A nanobody against archaeal CheY

A tryptophan, with its broad indole ring, marks the site on archaeal chemotaxis protein CheY examined here. The rest of the site, drawn from helices and a loop, mixes acidic side chains, lysines and small hydrophobic residues. Every structure and binding outcome below was computed, and none was measured.

Target sequence: MSKKIMVVDDEPDILTTVGQMLEMSGFEVIRAASGKECIKKLTQSSANPDLIVLDIMMPEVSGWDVAAKIKENPRWNKIPIVFLTAKGDVMSIGMGGMTSEDYIVKPFDIKDLIERVKKILENY

Starting nanobody sequence: QVQLVESGGGLVQPGRSLRLSCAASGYTSRLGYTAWYRQAPGKQRELVASILFDEYTSYADSVKGRFTISRDNGKNTVYLQMNSLKPEDTAVYYCNVRGGRYWGQGTQVTVSS

Predicted starting complex, target first:
């Protein structure tokens, strides 16, 4: 069974590019163009991702808000999250106890993203 | 700078109600994830209720049916309506925004006869 990666980003080019590269690497991809769409798909039990790639800067709510909702739910709180972030944004992630997260700075190398995803999934 | 101020705590008898408020200042956008946590003496802080997008709510099993989270986005204020209070609800209640990035100072709720 192939691993499922949810990609959450409001930028269509990112969804398309990241999604295609993940699919070419053998992953199933679930796309969400917003934080609300992400939560909707998780709530409806139509998505069971093994990992979430989550953009921080999105309209209405940030990726931080989305991650907080995911982490509070016992059904989802074990799903590893890889954040997509702007340069220099790592310190804003805080010491508030988000563990098992990784960060990739935009613009990013596709090979680096794929390797990070594979490494995280091998350890889970 | 974001500041969160809780109010509405106090000493009440079992079976009574309280409404907690959390006013957020210095926050220029709509509130996203907001939650109420509580911590009793000698216990770990626990989630009581959360809300995202004014639609996705969660409640601790111990408070389901008794507590209701809501908010007024026009005033950046989060509420916790606590009905049918029990001595086990005694704790300091904290408002939380953005998954632990901003916390209030807490408001004491004591349920005792």
């Amino acid at each position: 069974m192939s691993k499922k990666i949810m990609v959450v980003d409001d930028e269509p080019d990112i969804l398309t590019t990241v999604g295609q590269m993940l699919e070419m690497s053998g992953f199933e991809v679930i796309r969400a163009a917003s934080g609300k769409e992400c939560i909707k798909k998780l709530t409806q039990s139509s998505a069971n991702p093994d990992l979430i790639v989550l953009d921080i800067m999105m309209p209405e709510v940030s990726g931080w808000d989305v991650a907080a909702k995911i982490k509070e739910n016992p059904r989802w709180n074990k799903i590893p999250i890889v954040f997509l972030t702007a340069k220099g944004d790592v310190m804003s992630i805080g010491m508030g106890g988000m563990t098992s997260e990784d960060y990739i700075v935009k613009p990013f190398d596709i090979k680096d993203l794929i390797e990070r995803v594979k490494k995280i999934l091998e350890n889970y | 700078q974001v500041q969160l101020v809780e109010s509405g705590g106090g000493l009440v008898q079992p079976g009574r109600s309280l409404r907690l408020s959390c006013a957020a200042s210095g926050y220029t956008s709509r509130l996203g994830y907001t939650a109420w946590y509580r911590q009793a003496p000698g216990k770990q802080r626990e989630l009581v209720a959360s809300i995202l997008f004014d639609e996705y709510t969660s409640y601790a099993d111990s408070v389901k049916g008794r507590f209701t989270i809501s908010r007024d986005n026009g005033k950046n204020t989060v509420y916790l309506q606590m009905n049918s209070l029990k001595p086990e609800d005694t704790a300091v209640y904290y408002c939380n925004v953005r998954g632990g990035r901003y916390w209030g100072q807490g408001t004491q709720v004591t349920v005792s006869s």

Residues are numbered sequentially along each chain, without an antibody numbering scheme. In the starting model, the binder's Tyr33 in CDR1 lay across the target's Asp65, Ala68, Lys69 and Glu72. In CDR2, Ser50 and Ser58 hydrogen-bonded to Lys69 and Glu72, while Leu52, Phe53 and Tyr56 supplied packing and Glu55 paired with the target's Lys36. Arg101 in CDR3 reached the tryptophan, Trp64. Each design made one change to the binder and was compared with the parent sequence, meaning the best one found up to that point.

Design 1. The call for Leu31 to Gly was that predicted binding went up. The leucine, in CDR1, had made no lasting contact with the target, and the glycine only grazed the target's Val61. Elsewhere, the binder's Leu52 gained packing against the target's Ile39. Removing an idle side chain may have let the loops settle better, since glycine takes little room and allows backbone shapes that other residues resist. Gly31 was carried forward.

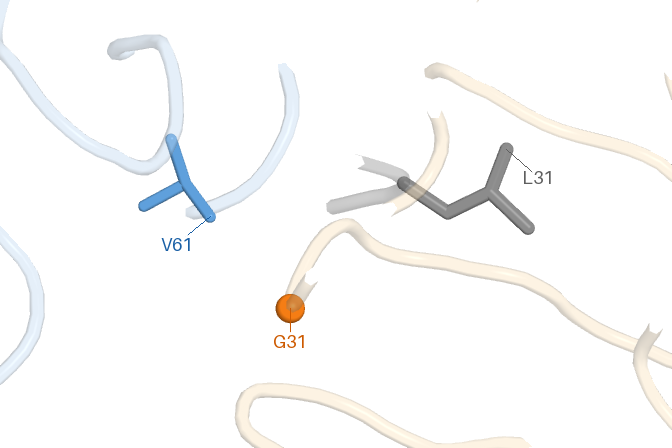
Leu31 to Gly near the target's Val61, with the old binder laid onto the new pose, the old side chain in gray, the new residue in orange and the target in blue. Here and below, any dashes link polar atoms that lie close in one sampled model; some don't hold up in repeat predictions, and the text doesn't count them.

Design 2. The binder was altered by changing Gly99 to Ile, and its modelled grip on the target loosened. This CDR3 glycine had brushed the target's Ala68, whereas the isoleucine packed against Trp64. A hydrophobic side chain on an indole ring is usually favorable, but here its bulk may have kept the loop from lying close to the helix. Gly99 stayed.

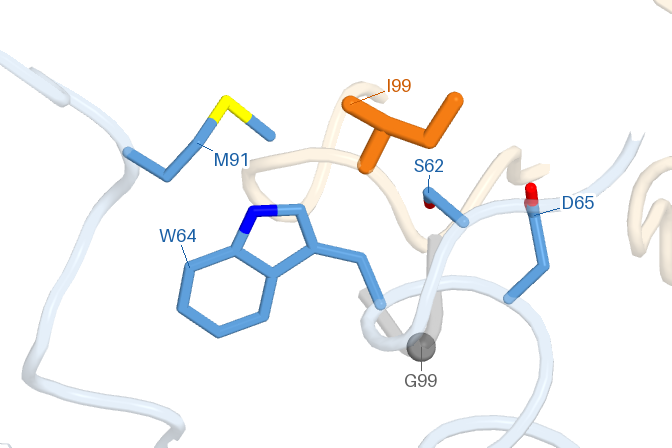
Gly99 to Ile, with the old binder laid onto the new pose, beside the target's Ser62, Trp64, Asp65 and Met91.

Design 3. The binder bearing Tyr102 to Phe was predicted to perform like the parent sequence. Neither ring at this CDR3 position made steady contact with the target, so the hydroxyl that was removed had no evident role at the interface. The tyrosine was kept.

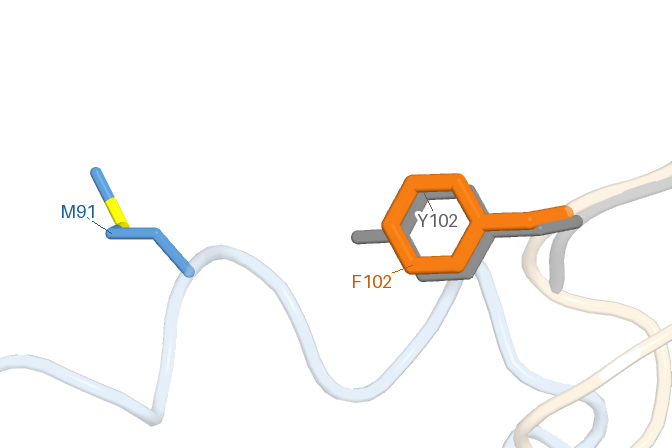
Tyr102 to Phe, shown with the target's Met91.

Design 4. For predicted binding, Ser50 to Asp was neutral. The CDR2 serine had hydrogen-bonded to both Lys69 and Glu72 of the target. The aspartate formed a salt bridge with Lys69 but gave up Glu72, which also lost its contacts with the binder's Tyr33 and its hydrogen bond to Ser58, while gaining one to Tyr37. A hydroxyl can serve both a positive and a negative neighbor, whereas a carboxylate attracts one and repels the other. The gains and losses apparently cancelled, and Ser50 remained.

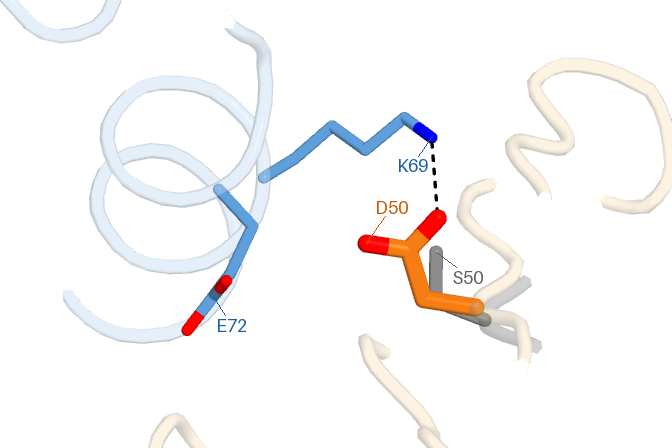
Ser50 to Asp beside the target's Lys69 and Glu72.

Design 5. With Leu52 changed to Tyr, the call was that predicted binding fell sharply. The leucine, in CDR2, had packed against the target's Ile39 and Lys69. With tyrosine, the complex could not be modelled reliably, so no new contacts could be read from it. One plausible explanation is that the long, rigid ring and its polar tip did not fit a space suited to an aliphatic side chain. The change was dropped.

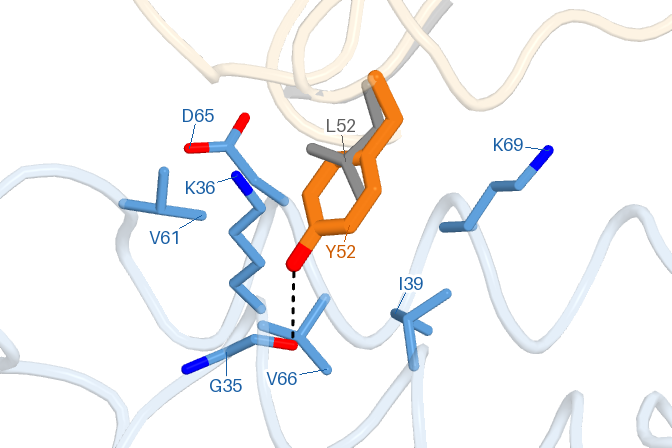
Leu52 to Tyr among target residues including Ile39, Val61, Asp65 and Lys69.

Design 6. Changing Leu52 to Ile tightened the binder's predicted grip. The isoleucine kept the packing on the target's Lys69 and exchanged Ile39 for Asp65. The binder's Phe53 took up contact with Ile39, and its Tyr27 gained a hydrogen bond to Asp65. Leucine and isoleucine are the same size, but isoleucine branches nearer the backbone, so the benefit probably came from shape and from how the neighbors settled around it. Ile52 joined Gly31 in the parent sequence.

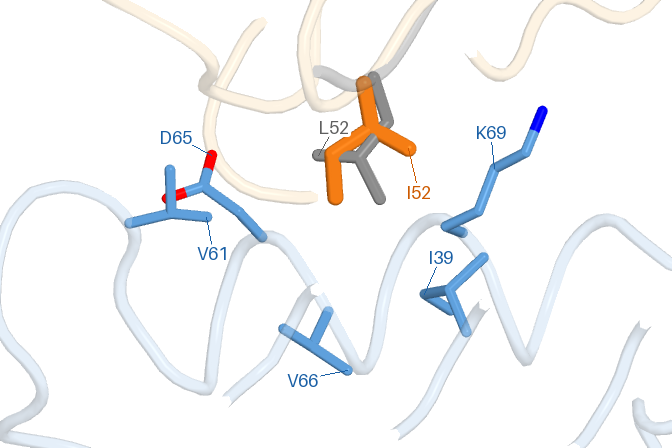
Leu52 to Ile with the target's Ile39, Val61, Asp65, Val66 and Lys69.

Design 7. The binder bearing Tyr33 to Ile fell far short of the parent sequence in predicted binding. The CDR1 tyrosine had packed along the target's Asp65, Ala68, Lys69 and Glu72, with hydrogen bonds to Glu72 and, through the backbone, to Asp65. Isoleucine still packed on Asp65, Ala68 and Lys69, but lost these hydrogen bonds and no longer reached Glu72. The bonds from the binder's Tyr27 to Asp65 and Ser58 to Glu72 also disappeared. Hydrophobic contact alone seemed a poor substitute for a ring that spanned the helix and ended in a hydrogen-bond donor. Tyr33 was retained.

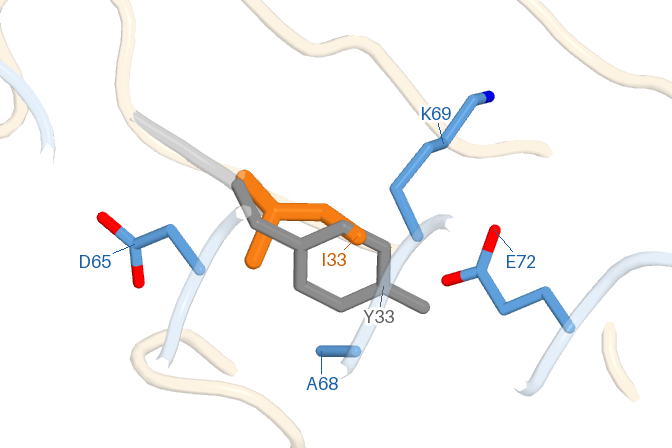
Tyr33 to Ile against the target's Asp65, Ala68, Lys69 and Glu72.

Design 8. Tyr56 to Phe was neutral for computed binding. This CDR2 tyrosine had packed on the target's Lys36, Ile39 and Lys40 and made a backbone hydrogen bond to Lys69. Phenylalanine kept only the packing on Ile39 and Lys40. The binder's Phe53 also lost contact with Ile39, and Arg101 with the target's Met95. That these losses cost so little suggested that the ring mattered more here than its hydroxyl. The parent sequence kept Tyr56.

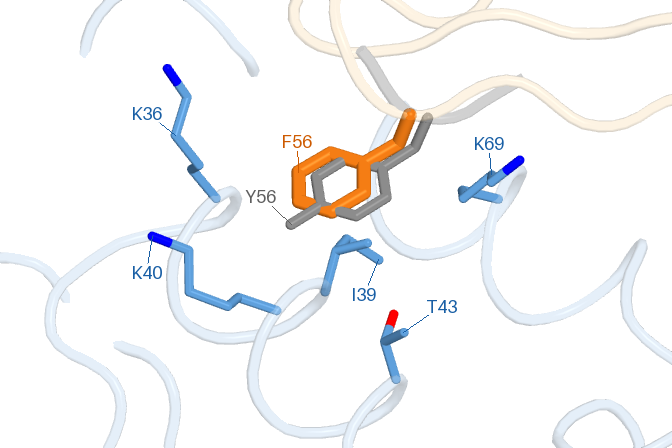
Tyr56 to Phe near the target's Lys36, Ile39, Lys40, Thr43 and Lys69.

Design 9. The prediction for Ser58 to Glu was that binding went down. The CDR2 serine had hydrogen-bonded to the target's Lys69 and Glu72, while the glutamate only skimmed those residues and Asn73. It was probably too long to take the serine's place, and it brought a negative charge near Glu72. Unlike the aspartate at binder position 50, it formed no salt bridge in compensation. Ser58 stayed.

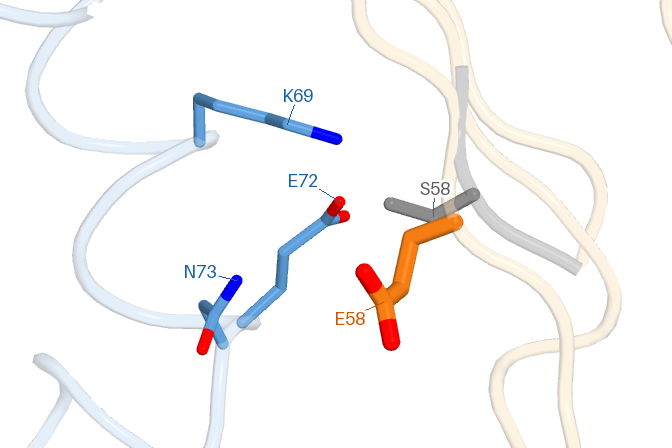
Ser58 to Glu beside the target's Lys69, Glu72 and Asn73.

Design 10. The binder was altered by changing Ile52 to Phe, which loosened its predicted hold. Isoleucine had packed on the target's Asp65 and Lys69, and the ring added Ile39, Val61 and Val66. However, the binder's Ser50 lost its hydrogen bond to Lys69, and Phe53 came away from the target's Gly35 and Ile39. The ring appeared to make its contacts at its neighbors' expense. Together with the tyrosine result, this suggested that the position had too little room for an aromatic residue. Ile52 was kept.

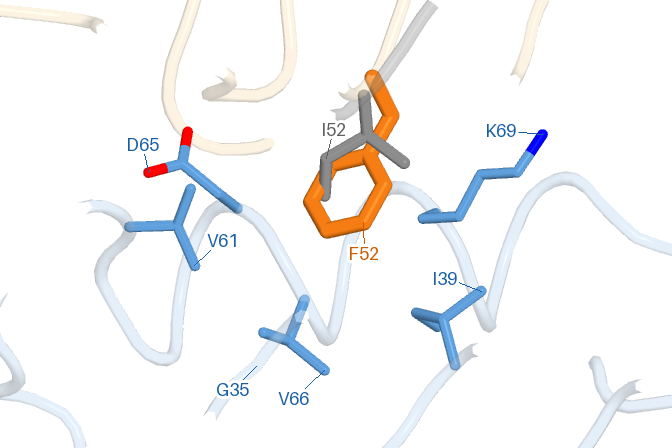
Ile52 to Phe among the target's Gly35, Ile39, Val61, Asp65, Val66 and Lys69.

Design 11. The binder bearing Gly31 to Ile was predicted to underperform the parent sequence by a wide margin. The glycine's light touch on the target's Val61 vanished, and the isoleucine found no stable contact. The binder's Tyr27, Phe53 and Arg101 also lost their respective contacts with Asp65, Ile39 and Met95. Both leucine and isoleucine had now fared worse than glycine here without engaging the target, which pointed to an indirect effect, perhaps on the shape of CDR1. Gly31 remained.

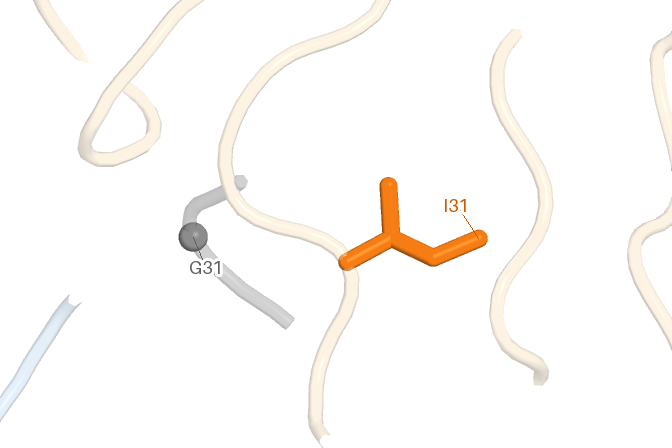
Gly31 to Ile, with the old binder laid onto the new pose and no target residue near enough to be drawn.

Design 12. For predicted binding, Arg98 to Gly was beneficial. The CDR3 arginine had packed on the target's Trp64, whereas the glycine merely brushed Asp65. Next door, the binder's Gly99 gained a backbone hydrogen bond to Asp65, although Arg101 lost its packing on Met95. Removing the long side chain likely let the loop backbone approach the helix, which seemed to be worth more than the contacts surrendered. Gly98 was carried forward with Gly31 and Ile52.

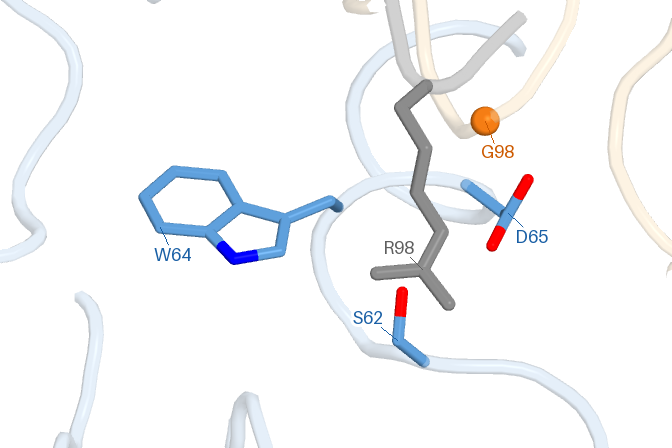
Arg98 to Gly near the target's Ser62, Trp64 and Asp65.

Design 13. The call for Gly99 to Leu was that modelled binding declined. Leucine packed on the target's Trp64, Ala67, Ala68 and Lys71, but the glycine's backbone hydrogen bond to Asp65 was lost, as was that between the binder's Tyr56 and the target's Lys69. Isoleucine had been unfavorable here even before the Asp65 bond appeared, so the common problem was probably bulk that displaced the loop. Gly99 was retained.

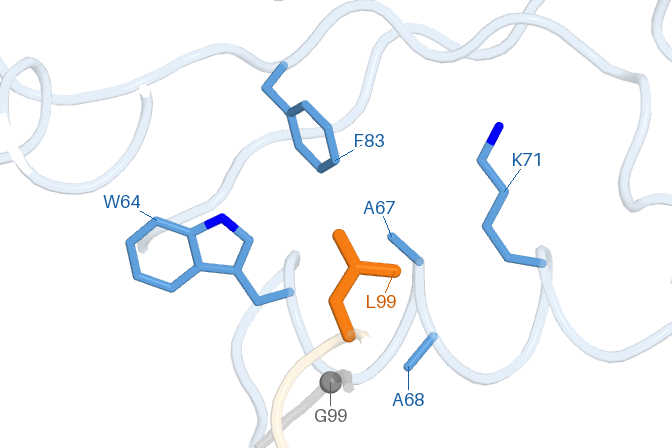
Gly99 to Leu, with the old binder laid onto the new pose, beside the target's Trp64, Ala67, Ala68, Lys71 and Phe83.

Design 14. Changing Gly32 to Lys left the binder's predicted grip as it was. This CDR1 glycine had lightly touched the target's Val61 and Asp65. The lysine packed on Asp65 but formed no salt bridge, despite the opposite charges. The position evidently had room for a long side chain but gained little from this one, and Gly32 stayed.

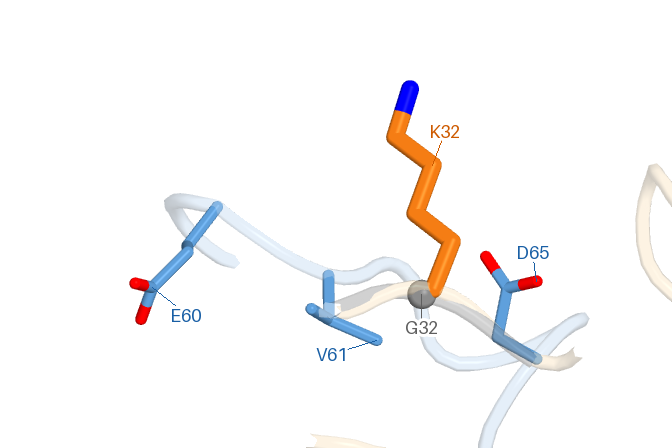
Gly32 to Lys near the target's Glu60, Val61 and Asp65.

Design 15. The binder bearing Arg101 to Leu matched the parent sequence in predicted binding. The CDR3 arginine had rested on the target's Trp64, while the leucine left that ring and only grazed Met95. Arginine often stacks favorably on tryptophan, but this contact appeared dispensable. The change was not adopted.

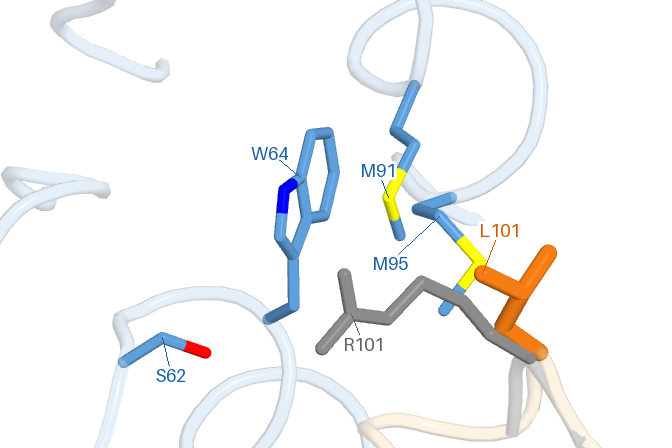
Arg101 to Leu with the target's Ser62, Trp64, Met91 and Met95.

Design 16. Thr57 to Ile was predicted to be neutral for binding. Both residues at this CDR2 position made only glancing contact with the target's Lys69, and the neighboring Tyr56 lost its packing on the target's Lys36. With so little contact, exchanging a polar branched side chain for a hydrophobic one probably had little to act on. Thr57 was kept.

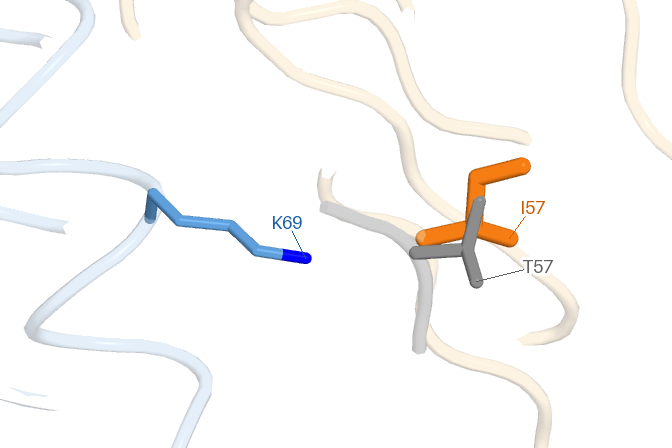
Thr57 to Ile beside the target's Lys69.

The best sequence overall was design 12, which combined Leu31 to Gly, Leu52 to Ile and Arg98 to Gly. It was predicted to bind far better than the starting nanobody, although its modelled interface carried only moderate confidence.

Final nanobody sequence: QVQLVESGGGLVQPGRSLRLSCAASGYTSRGGYTAWYRQAPGKQRELVASIIFDEYTSYADSVKGRFTISRDNGKNTVYLQMNSLKPEDTAVYYCNVGGGRYWGQGTQVTVSS

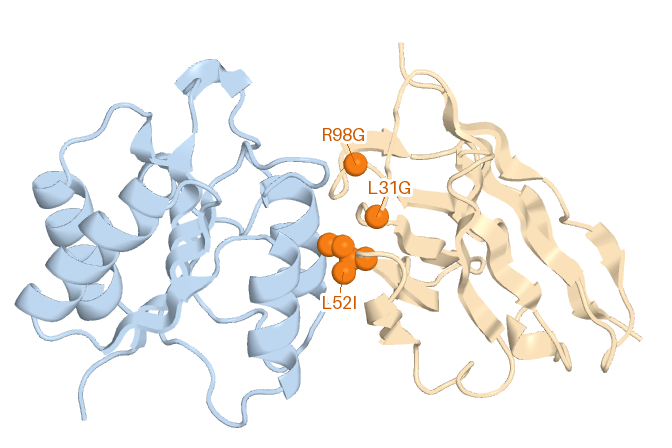
The whole final complex, with the target in pale blue, the binder in pale orange and the positions that differ from the start as orange spheres.

The predictions favored a binder centered on the target's Asp65, Ala68, Lys69 and Glu72. Binder position 33 was best served by tyrosine, packing along that helix and hydrogen-bonding to Glu72. Small hydroxyl side chains at 50 and 58 suited the Lys69 and Glu72 pair, though aspartate was tolerated at 50. Position 52 favored a compact aliphatic residue, with isoleucine the best tried. Aromatic rings at 53 and 56 covered the patch around the target's Ile39, while Glu55 paired with Lys36 and the framework's Leu47 packed on Glu72; of these binder positions, only 56 was varied. Glycine was preferred at 31, 98 and 99, probably because it let the loops fit closely.

The models argued against aromatic residues at binder position 52, bulky aliphatic residues at 31 or 99, glutamate at 58 and isoleucine in place of Tyr33. The substitutions tried at 32, 56, 57, 101 and 102 made little difference. Prominent as the target's Trp64 was, packing against it brought no clear predicted benefit, and the favored design kept its CDR3 backbone close to Asp65.